Interviewer: The target is an RNA polymerase sigma factor 70 region 4 type 2 domain-containing protein from unclassified Cellulosilyticum, or possibly one domain of it.

Target sequence: MSNIEQTLKNYPILQAEINRLKLELMRMDSEYMGITAIGADIKPSTSTNKVCSSVESECIHREEHKQYIQIMIQQKSLDLDIIDNALSVLTEEELQLITLRYFKKRKRDDVAELLEVSPRCVWSRTKDILNKLEPLIIM

Starting nanobody binder, numbered sequentially along the chain: EVQLVESGGGLVQPGGSLRLSCAASGGFSDEDVAGWFRQAPGKEREFVAAILIKNGETAYADSVKGRFTISADNSKNTAYLQMNSLKPEDTAVYYCAKLDSNLRPDWGQGTLVTVSS

Predicted structure:
């Protein structure tokens, strides 16, 4: 399976990964900021570096973990945006074919039946679409 | 600048129901996550529920699963928390939160829910 085909097949998985990470980030704000808002809101800039307590260390670790998840979301979102931009150059018919073949993972013969064309026509049109998308996604 | 305003809190008997509302001044975009948190007196703030605006996928804390339902109505720029079968341990200040495309949380001021006979 070509690199472009694998990328398209993974598109729904990439969306699900981003969604899961966003929910995790939301949950982490509560879990890692478990210090109450009353008197437990610690700002590193208000203390001297000499006060390196276990509370300060825990806040630093929570912030690093949160930043890691944020970076992962940002990187995966960029990958998704690149694919979305490439898909925007497709006609409605072309996008329908890619959706059926790669996002819904339907077999070529099933797609041919749904679209009322030959399986060879599905193959030929798919090849033309992949050639169009590849330079926009796989640089 | 997003402002989140919670409403619907109050006093309710055990077994009762309440619906909390969270109005977002800029509304909710497809990239947003809306959520509810709560803080009981003397306890840490804890996660209650979240919803992905784009597809409606939800997550719940184990302690509220099956009793609470989070939803959103983008036409009204509002997220909701339907709380059923309320227990005294659900007594807390409930905070609405929003995670936007910049991955920065915004918090509301909170609404008090008291479950007592």
């Amino acid at each position: 399976m070509s690199n472009i085909e694998q990328t398209l097949k993974n598109y729904p998985i990439l969306q699900a990964e981003i969604n899961r990470l966003k929910l995790e980030l939301m949950r982490m704000d509560s879990e890692y900021m478990g210090i109450t808002a009353i008197g437990a809101d610690i700002k590193p800039s208000t203390s001297t570096n000499k006060v390196c307590s276990s509370v300060e260390s825990e806040c630093i670790h929570r912030e690093e973990h949160k930043q890691y998840i944020q970076i992962m979301i940002q990187q995966k979102s960029l990958d998704l945006d690149i694919i979305d931009n490439a898909l925007s150059v497709l006609t409605e018919e072309e996008l329908q074919l890619i959706t059926l073949r790669y996002f819904k993972k339907r077999k070529r013969d099933d797609v041919a039946e749904l679209l009322e064309v030959s399986p060879r026509c599905v193959w030929s049109r798919t090849k033309d679409i992949l050639n169009k998308l590849e330079p926009l996604i796989i640089m | 600048e997003v402002q989140l305003v919670e409403s619907g809190g109050g006093l309710v008997q055990p077994g009762g129901s309440l619906r909390l509302s969270c109005a977002a001044s800029g509304g909710f975009s497809d990239e947003d996550v809306a959520g509810w948190f709560r803080q009981a007196p003397g306890k840490e703030r804890e996660f209650v529920a979240a919803i992905l605006i784009k597809n409606g996928e939800t997550a719940y804390a184990d302690s509220v699963k099956g009793r609470f339902t989070i939803s959103a109505d983008n036409s009204k720029n509002t997220a909701y928390l339907q709380m059923n079968s309320l227990k005294p341990e659900d007594t807390a200040v409930y905070y609405c939160a929003k995670l936007d495309s910049n991955l920065r949380p915004d918090w509301g001021q909170g609404t008090l829910v008291t479950v007592s006979s």

Designer: Every structure and binding effect here is computed rather than measured.

Interviewer: The first swap is Gly35→Asp in the binder's CDR1, where the glycine just grazes the target's Met26. Is this mutant predicted to enhance binding?

Designer: No, it reduces predicted binding, and the complex cannot be modelled with confidence. Glycine has no side chain, so aspartate may bring both unwelcome bulk and a charge next to the greasy methionine. The starting design remains the parent sequence.

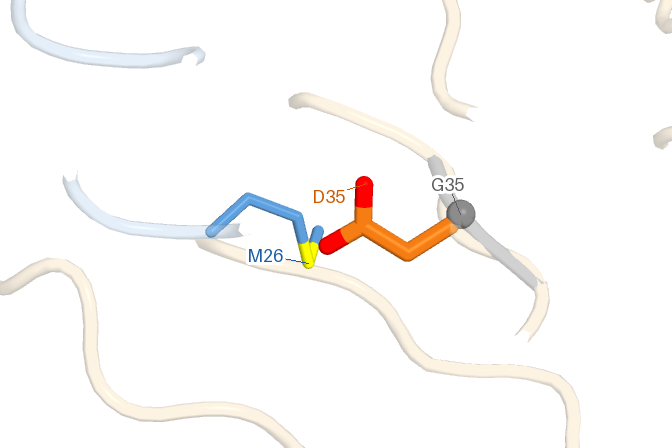
Gly35→Asp overlaid on the earlier design's pose near Met26, with the old residue gray, the new one orange and the target's residues blue. Throughout, dashed lines are the polar contacts of just the one model drawn; only those that persist from model to model count as bonds in the text.

Interviewer: In CDR3, the binder's Leu103 rests against the target's Leu25, Gln70 and Ile73. Does predicted binding survive Leu103→Ile intact?

Designer: No, it weakens, and the swap is dropped. There is no reliable pose to read new contacts from. Isoleucine is as hydrophobic as leucine but branches closer to the backbone, so shape probably matters in this patch between two target helices.

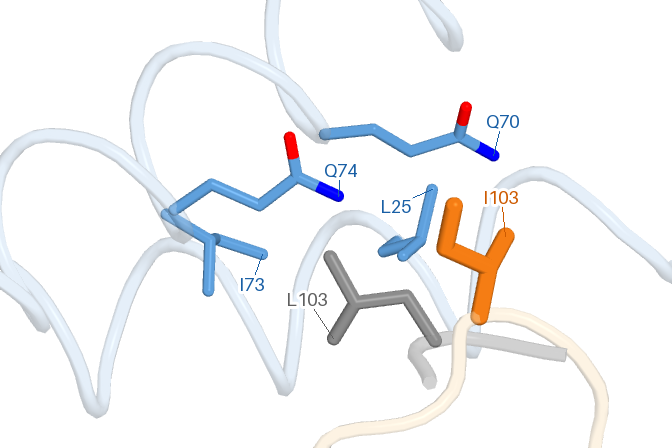
Leu103→Ile with the target's Leu25, Gln70, Ile73 and Gln74.

Interviewer: Take that same leucine, lying on the target's Leu25, Gln70 and Ile73, and make Leu103→Pro. Is the predicted binding stronger or weaker?

Designer: Weaker, again with an uncertain placement on the target. Proline has a shorter reach and restricts the backbone, so it plausibly cannot fill the space leucine occupies. Leucine stays.

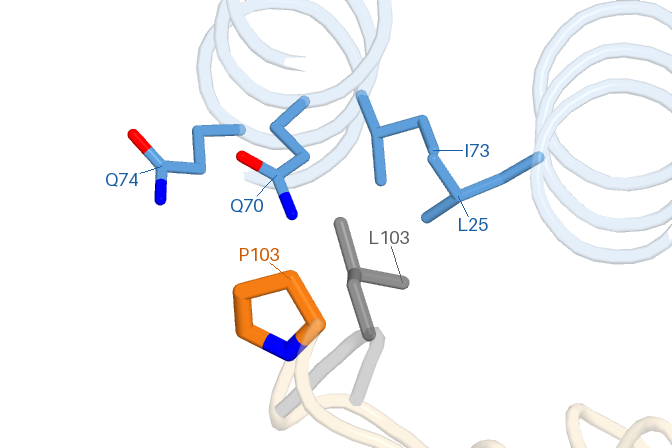
Leu103→Pro with the target's Leu25, Gln70, Ile73 and Gln74.

Interviewer: Ala59 in the binder's CDR2 has no consistent contact with the target. Does Ala59→Leu make the modelled binder stickier?

Designer: Yes, it is predicted to be much stickier. Leu59 lies against the target's Leu23 and Arg27, and the binder's Ala97 gains contact with the target's Met26. Leucine probably reaches a surface that alanine is too short to cover. Arginine can contribute to such a surface because the stem of its side chain is hydrocarbon. This mutant becomes the parent sequence.

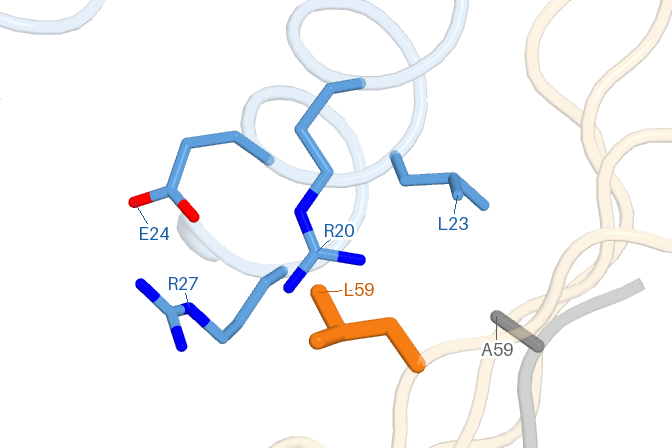
Ala59→Leu with the target's Arg20, Leu23, Glu24 and Arg27.

Interviewer: The binder's Pro105, in CDR3, sits against the target's Met33. Can the Pro105→Thr mutant out-bind the parent sequence in the predictions?

Designer: Yes, it can. Thr105 trades the methionine contact for a hydrogen bond to the target's Asp29. A backbone hydrogen bond between the binder's framework Phe47 and the target's Ser30 also appears. Threonine can donate hydrogen bonds to a carboxylate, which proline cannot, and that likely helps. The swap is carried forward alongside Leu59.

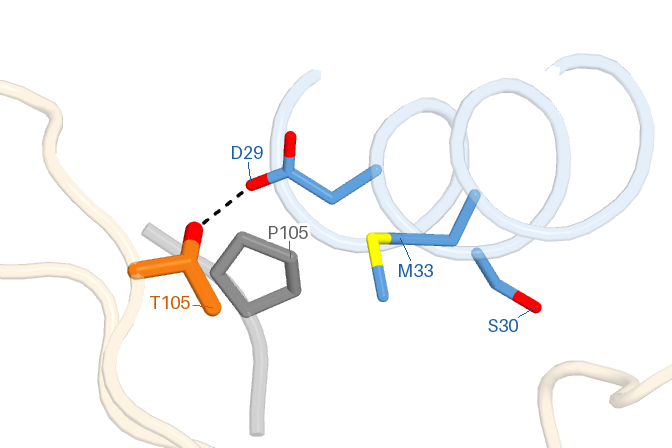
Pro105→Thr with the target's Asp29, Ser30 and Met33.

Interviewer: Back at the binder's Gly35, which brushes the target's Met26, does Gly35→Val enhance predicted binding?

Designer: No, it reduces it sharply, leaving no trustworthy model of the complex. Valine is uncharged and should suit methionine chemically, so lack of room is a likelier explanation than charge alone. Glycine stays.

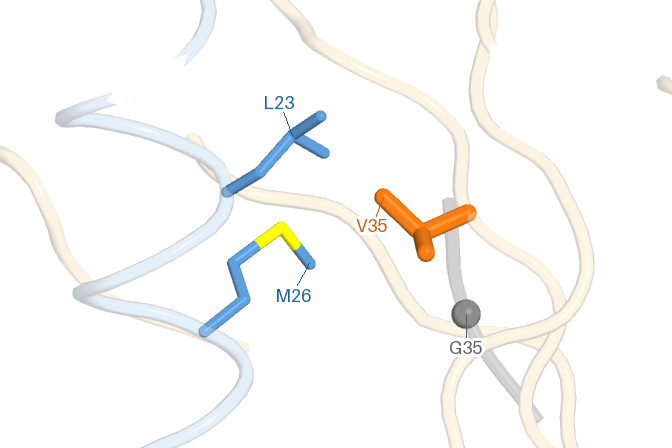
Gly35→Val with the target's Leu23 and Met26.

Interviewer: Thr58 in the binder's CDR2 makes only glancing contact with the target's Leu23. Does binding come through Thr58→Tyr intact in the model?

Designer: Yes, intact, at about the same predicted level. Tyrosine only skims Leu23 too, which suggests the large ring points away from the interface. The parent sequence keeps threonine.

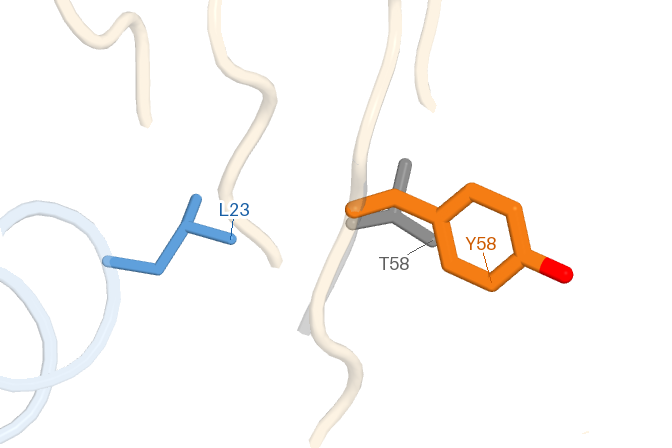
Thr58→Tyr with the target's Leu23.

Interviewer: Now two CDR2 swaps together, Leu52→Thr and Gly56→Pro. The binder's Leu52 leans on the target's Asn19, while Gly56 has no lasting target contact. Would you expect stronger or weaker binding?

Designer: Stronger, by the prediction. Thr52 hydrogen-bonds to the target's Asn19 and nestles against both it and Leu23, while Pro56 makes no steady contact. The binder's Lys54 and Asn55 gain backbone hydrogen bonds to Asn19, and its Leu99 meets the target's Lys22. In exchange, the binder's Glu31 loses a salt bridge to Lys22, and its Glu57 eases off Leu23.

A small polar residue may suit the asparagine better, and proline may steady the loop, but neither swap can be credited separately. Both join the parent sequence.

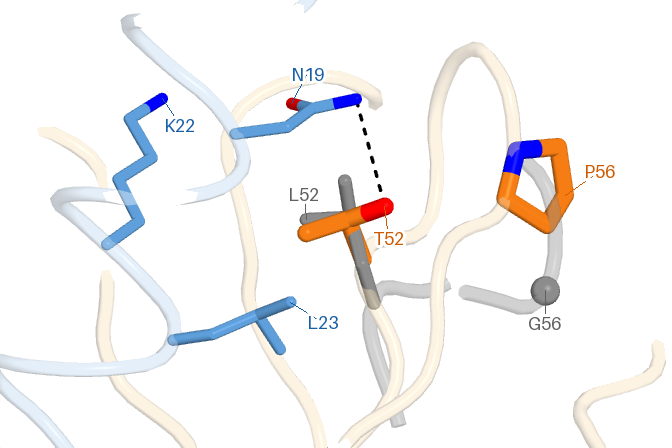
Leu52→Thr and Gly56→Pro with the target's Asn19, Lys22 and Leu23.

Interviewer: The binder's Thr58 still just skims the target's Leu23. Does Thr58→Glu make it stickier in the model?

Designer: No, it is predicted to be about equally sticky. Glutamate has the same marginal contact and finds no charged partner, so it probably faces water. The swap is not kept.

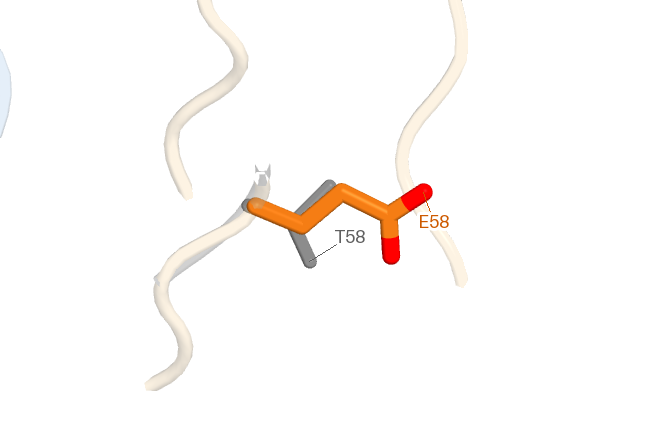
Thr58→Glu, with no target residue near enough to be drawn.

Interviewer: Gly35→Phe replaces the binder glycine that lightly touches the target's Met26. Is this mutant expected to out-bind the parent sequence?

Designer: No, its predicted binding falls far short. The ring does press on Met26, as the binder's Leu99 now does, but the pose shifts and the binder's Ala50 loses its contact with that methionine. As with aspartate and valine, the likely trouble is a side chain where there is little room for one. A new contact can cost more than it brings if it disturbs the surrounding fit. Glycine stays.

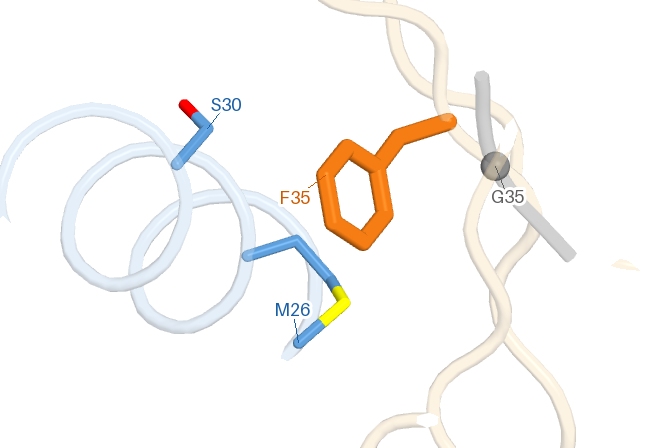
Gly35→Phe with the target's Met26 and Ser30.

Interviewer: In CDR2, the binder's Lys54 has a backbone hydrogen bond to the target's Asn19. Does Lys54→Gln enhance modelled binding?

Designer: No, predicted binding is essentially unaltered. Gln54 makes the same bond, and the lysine's positive charge seems to contribute little. The parent sequence is unchanged.

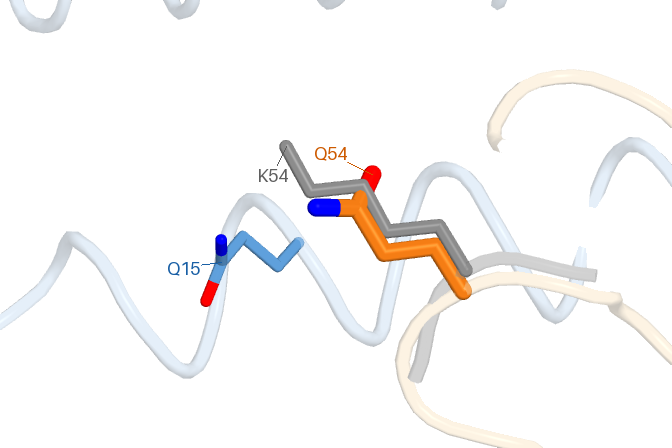
Lys54→Gln with the target's Gln15.

Interviewer: Consider Leu103→Glu with Thr105→Asp in the binder's CDR3. The leucine covers the target's Leu25, Gln70 and Ile73, and the threonine hydrogen-bonds to its Asp29. Does predicted binding survive the pair intact?

Designer: No, it weakens. Neither new residue holds a stable contact with the target. Glutamate is a poor match for a largely hydrophobic patch, and aspartate would be expected to repel Asp29. Either or both could be responsible, and neither is kept.

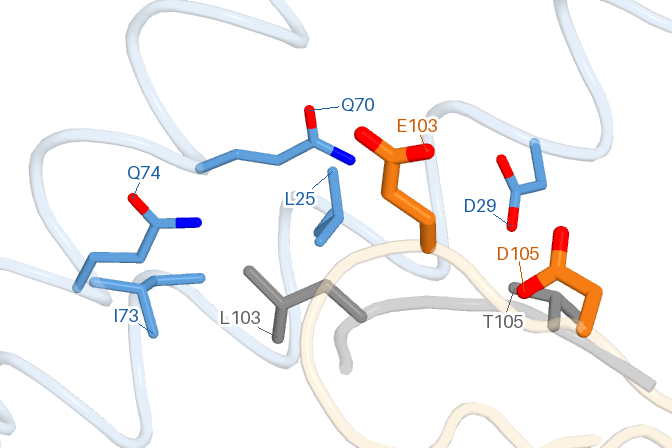
Leu103→Glu and Thr105→Asp with the target's Leu25, Asp29, Gln70, Ile73 and Gln74.

Interviewer: What about Thr58→Met, where the binder's threonine sits at the fringe of the target's Leu23? Is predicted binding stronger or weaker?

Designer: Neither; it is about equal. Methionine gets no more hold on Leu23 than threonine does. Aromatic, acidic and flexible hydrophobic side chains all fare alike here, as one would expect of an outward-facing position. Threonine remains.

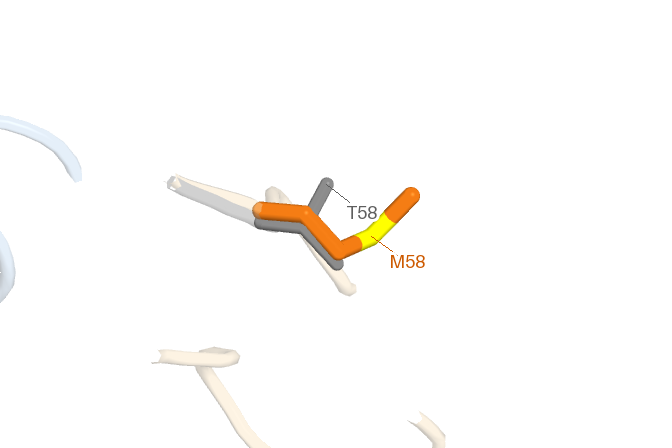
Thr58→Met, with no target residue within drawing range.

Interviewer: Lys54→Phe puts a ring on the binder residue that has a backbone bond to the target's Asn19. Is the binder predicted to be stickier?

Designer: No, about equally sticky. Phe54 keeps the hydrogen bond, just as glutamine does, so the position of the loop seems to matter more than this side chain. Lysine stays.

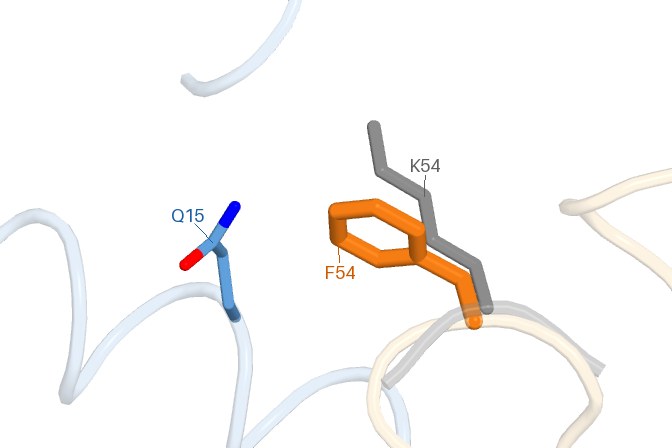
Lys54→Phe with the target's Gln15.

Interviewer: Take Glu57→Tyr in CDR2 with Ala97→Gln in CDR3. The binder's Glu57 grazes the target's Ala16, Asn19, Arg20 and Leu23, and its Ala97 is in slight contact with the target's Met26. Can this mutant out-bind the parent sequence in the model?

Designer: No, predicted binding falls short. Tyr57 settles on Leu23, and Gln97 lies against Met26 and hydrogen-bonds to the target's Asp29, but the binder's Thr52 loses its hydrogen bond to Asn19. The larger side chains may nudge CDR2 out of position, though the contacts don't fully explain the result or show which swap is responsible. Both are dropped.

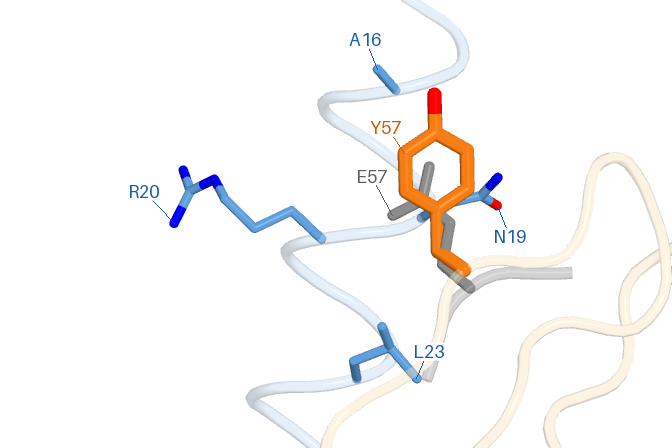
Glu57→Tyr with the target's Ala16, Asn19, Arg20 and Leu23.

Interviewer: Which design comes out best overall?

Designer: The one carrying Leu52→Thr, Gly56→Pro, Ala59→Leu and Pro105→Thr. It is predicted to bind far better than the starting design, and its interface is modelled with confidence.

Its sequence is: EVQLVESGGGLVQPGGSLRLSCAASGGFSDEDVAGWFRQAPGKEREFVAAITIKNPETLYADSVKGRFTISADNSKNTAYLQMNSLKPEDTAVYYCAKLDSNLRTDWGQGTLVTVSS

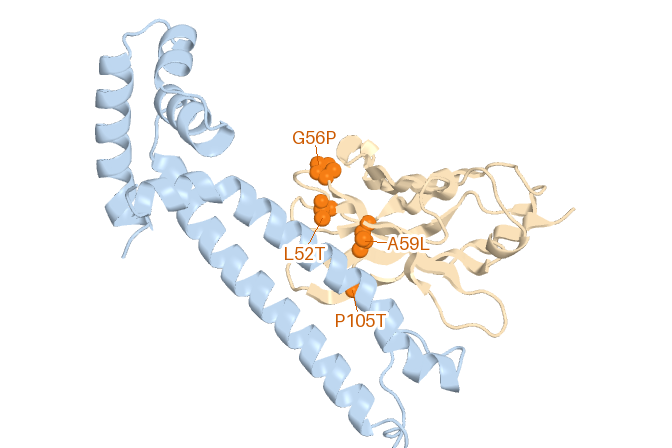
The whole final complex, with the target pale blue, the binder pale orange and the side chains that differ from the start as orange spheres.

Interviewer: What does this target want from a binder?

Designer: The predictions favor a close fit along the target helix that carries Asn19 through Ser30, with hydrophobic contacts in the middle and hydrogen bonds toward each end. The binder's Val33, Phe37 and Ala50 surround the target's Met26, and Gly35 appears to leave room for it. Leucines cover the neighbouring surface: the binder's Leu59 on Leu23 and Arg27, Leu99 on Lys22 and Leu25, and Leu103 on Leu25, Gln70 and Ile73. From the framework, Phe47 also meets the target's Arg27, while Arg45 and Trp107 rest on Pro44 in a target loop.

For the polar contacts, the predictions favor a small hydrogen-bond donor at binder position 105, facing the target's Asp29. They also favor the combination of Thr52 and Pro56, with which CDR2 holds the target's Asn19 through Thr52 and backbone bonds from residues 54 and 55. The side chains at binder positions 54 and 58 make little difference among those tried.

The predictions argue against adding a side chain at binder position 35, replacing Leu103 even with isoleucine, placing acids at 103 and 105 together, and enlarging 57 and 97 together. Added bulk is favored where it reaches uncovered target surface without disturbing the existing fit.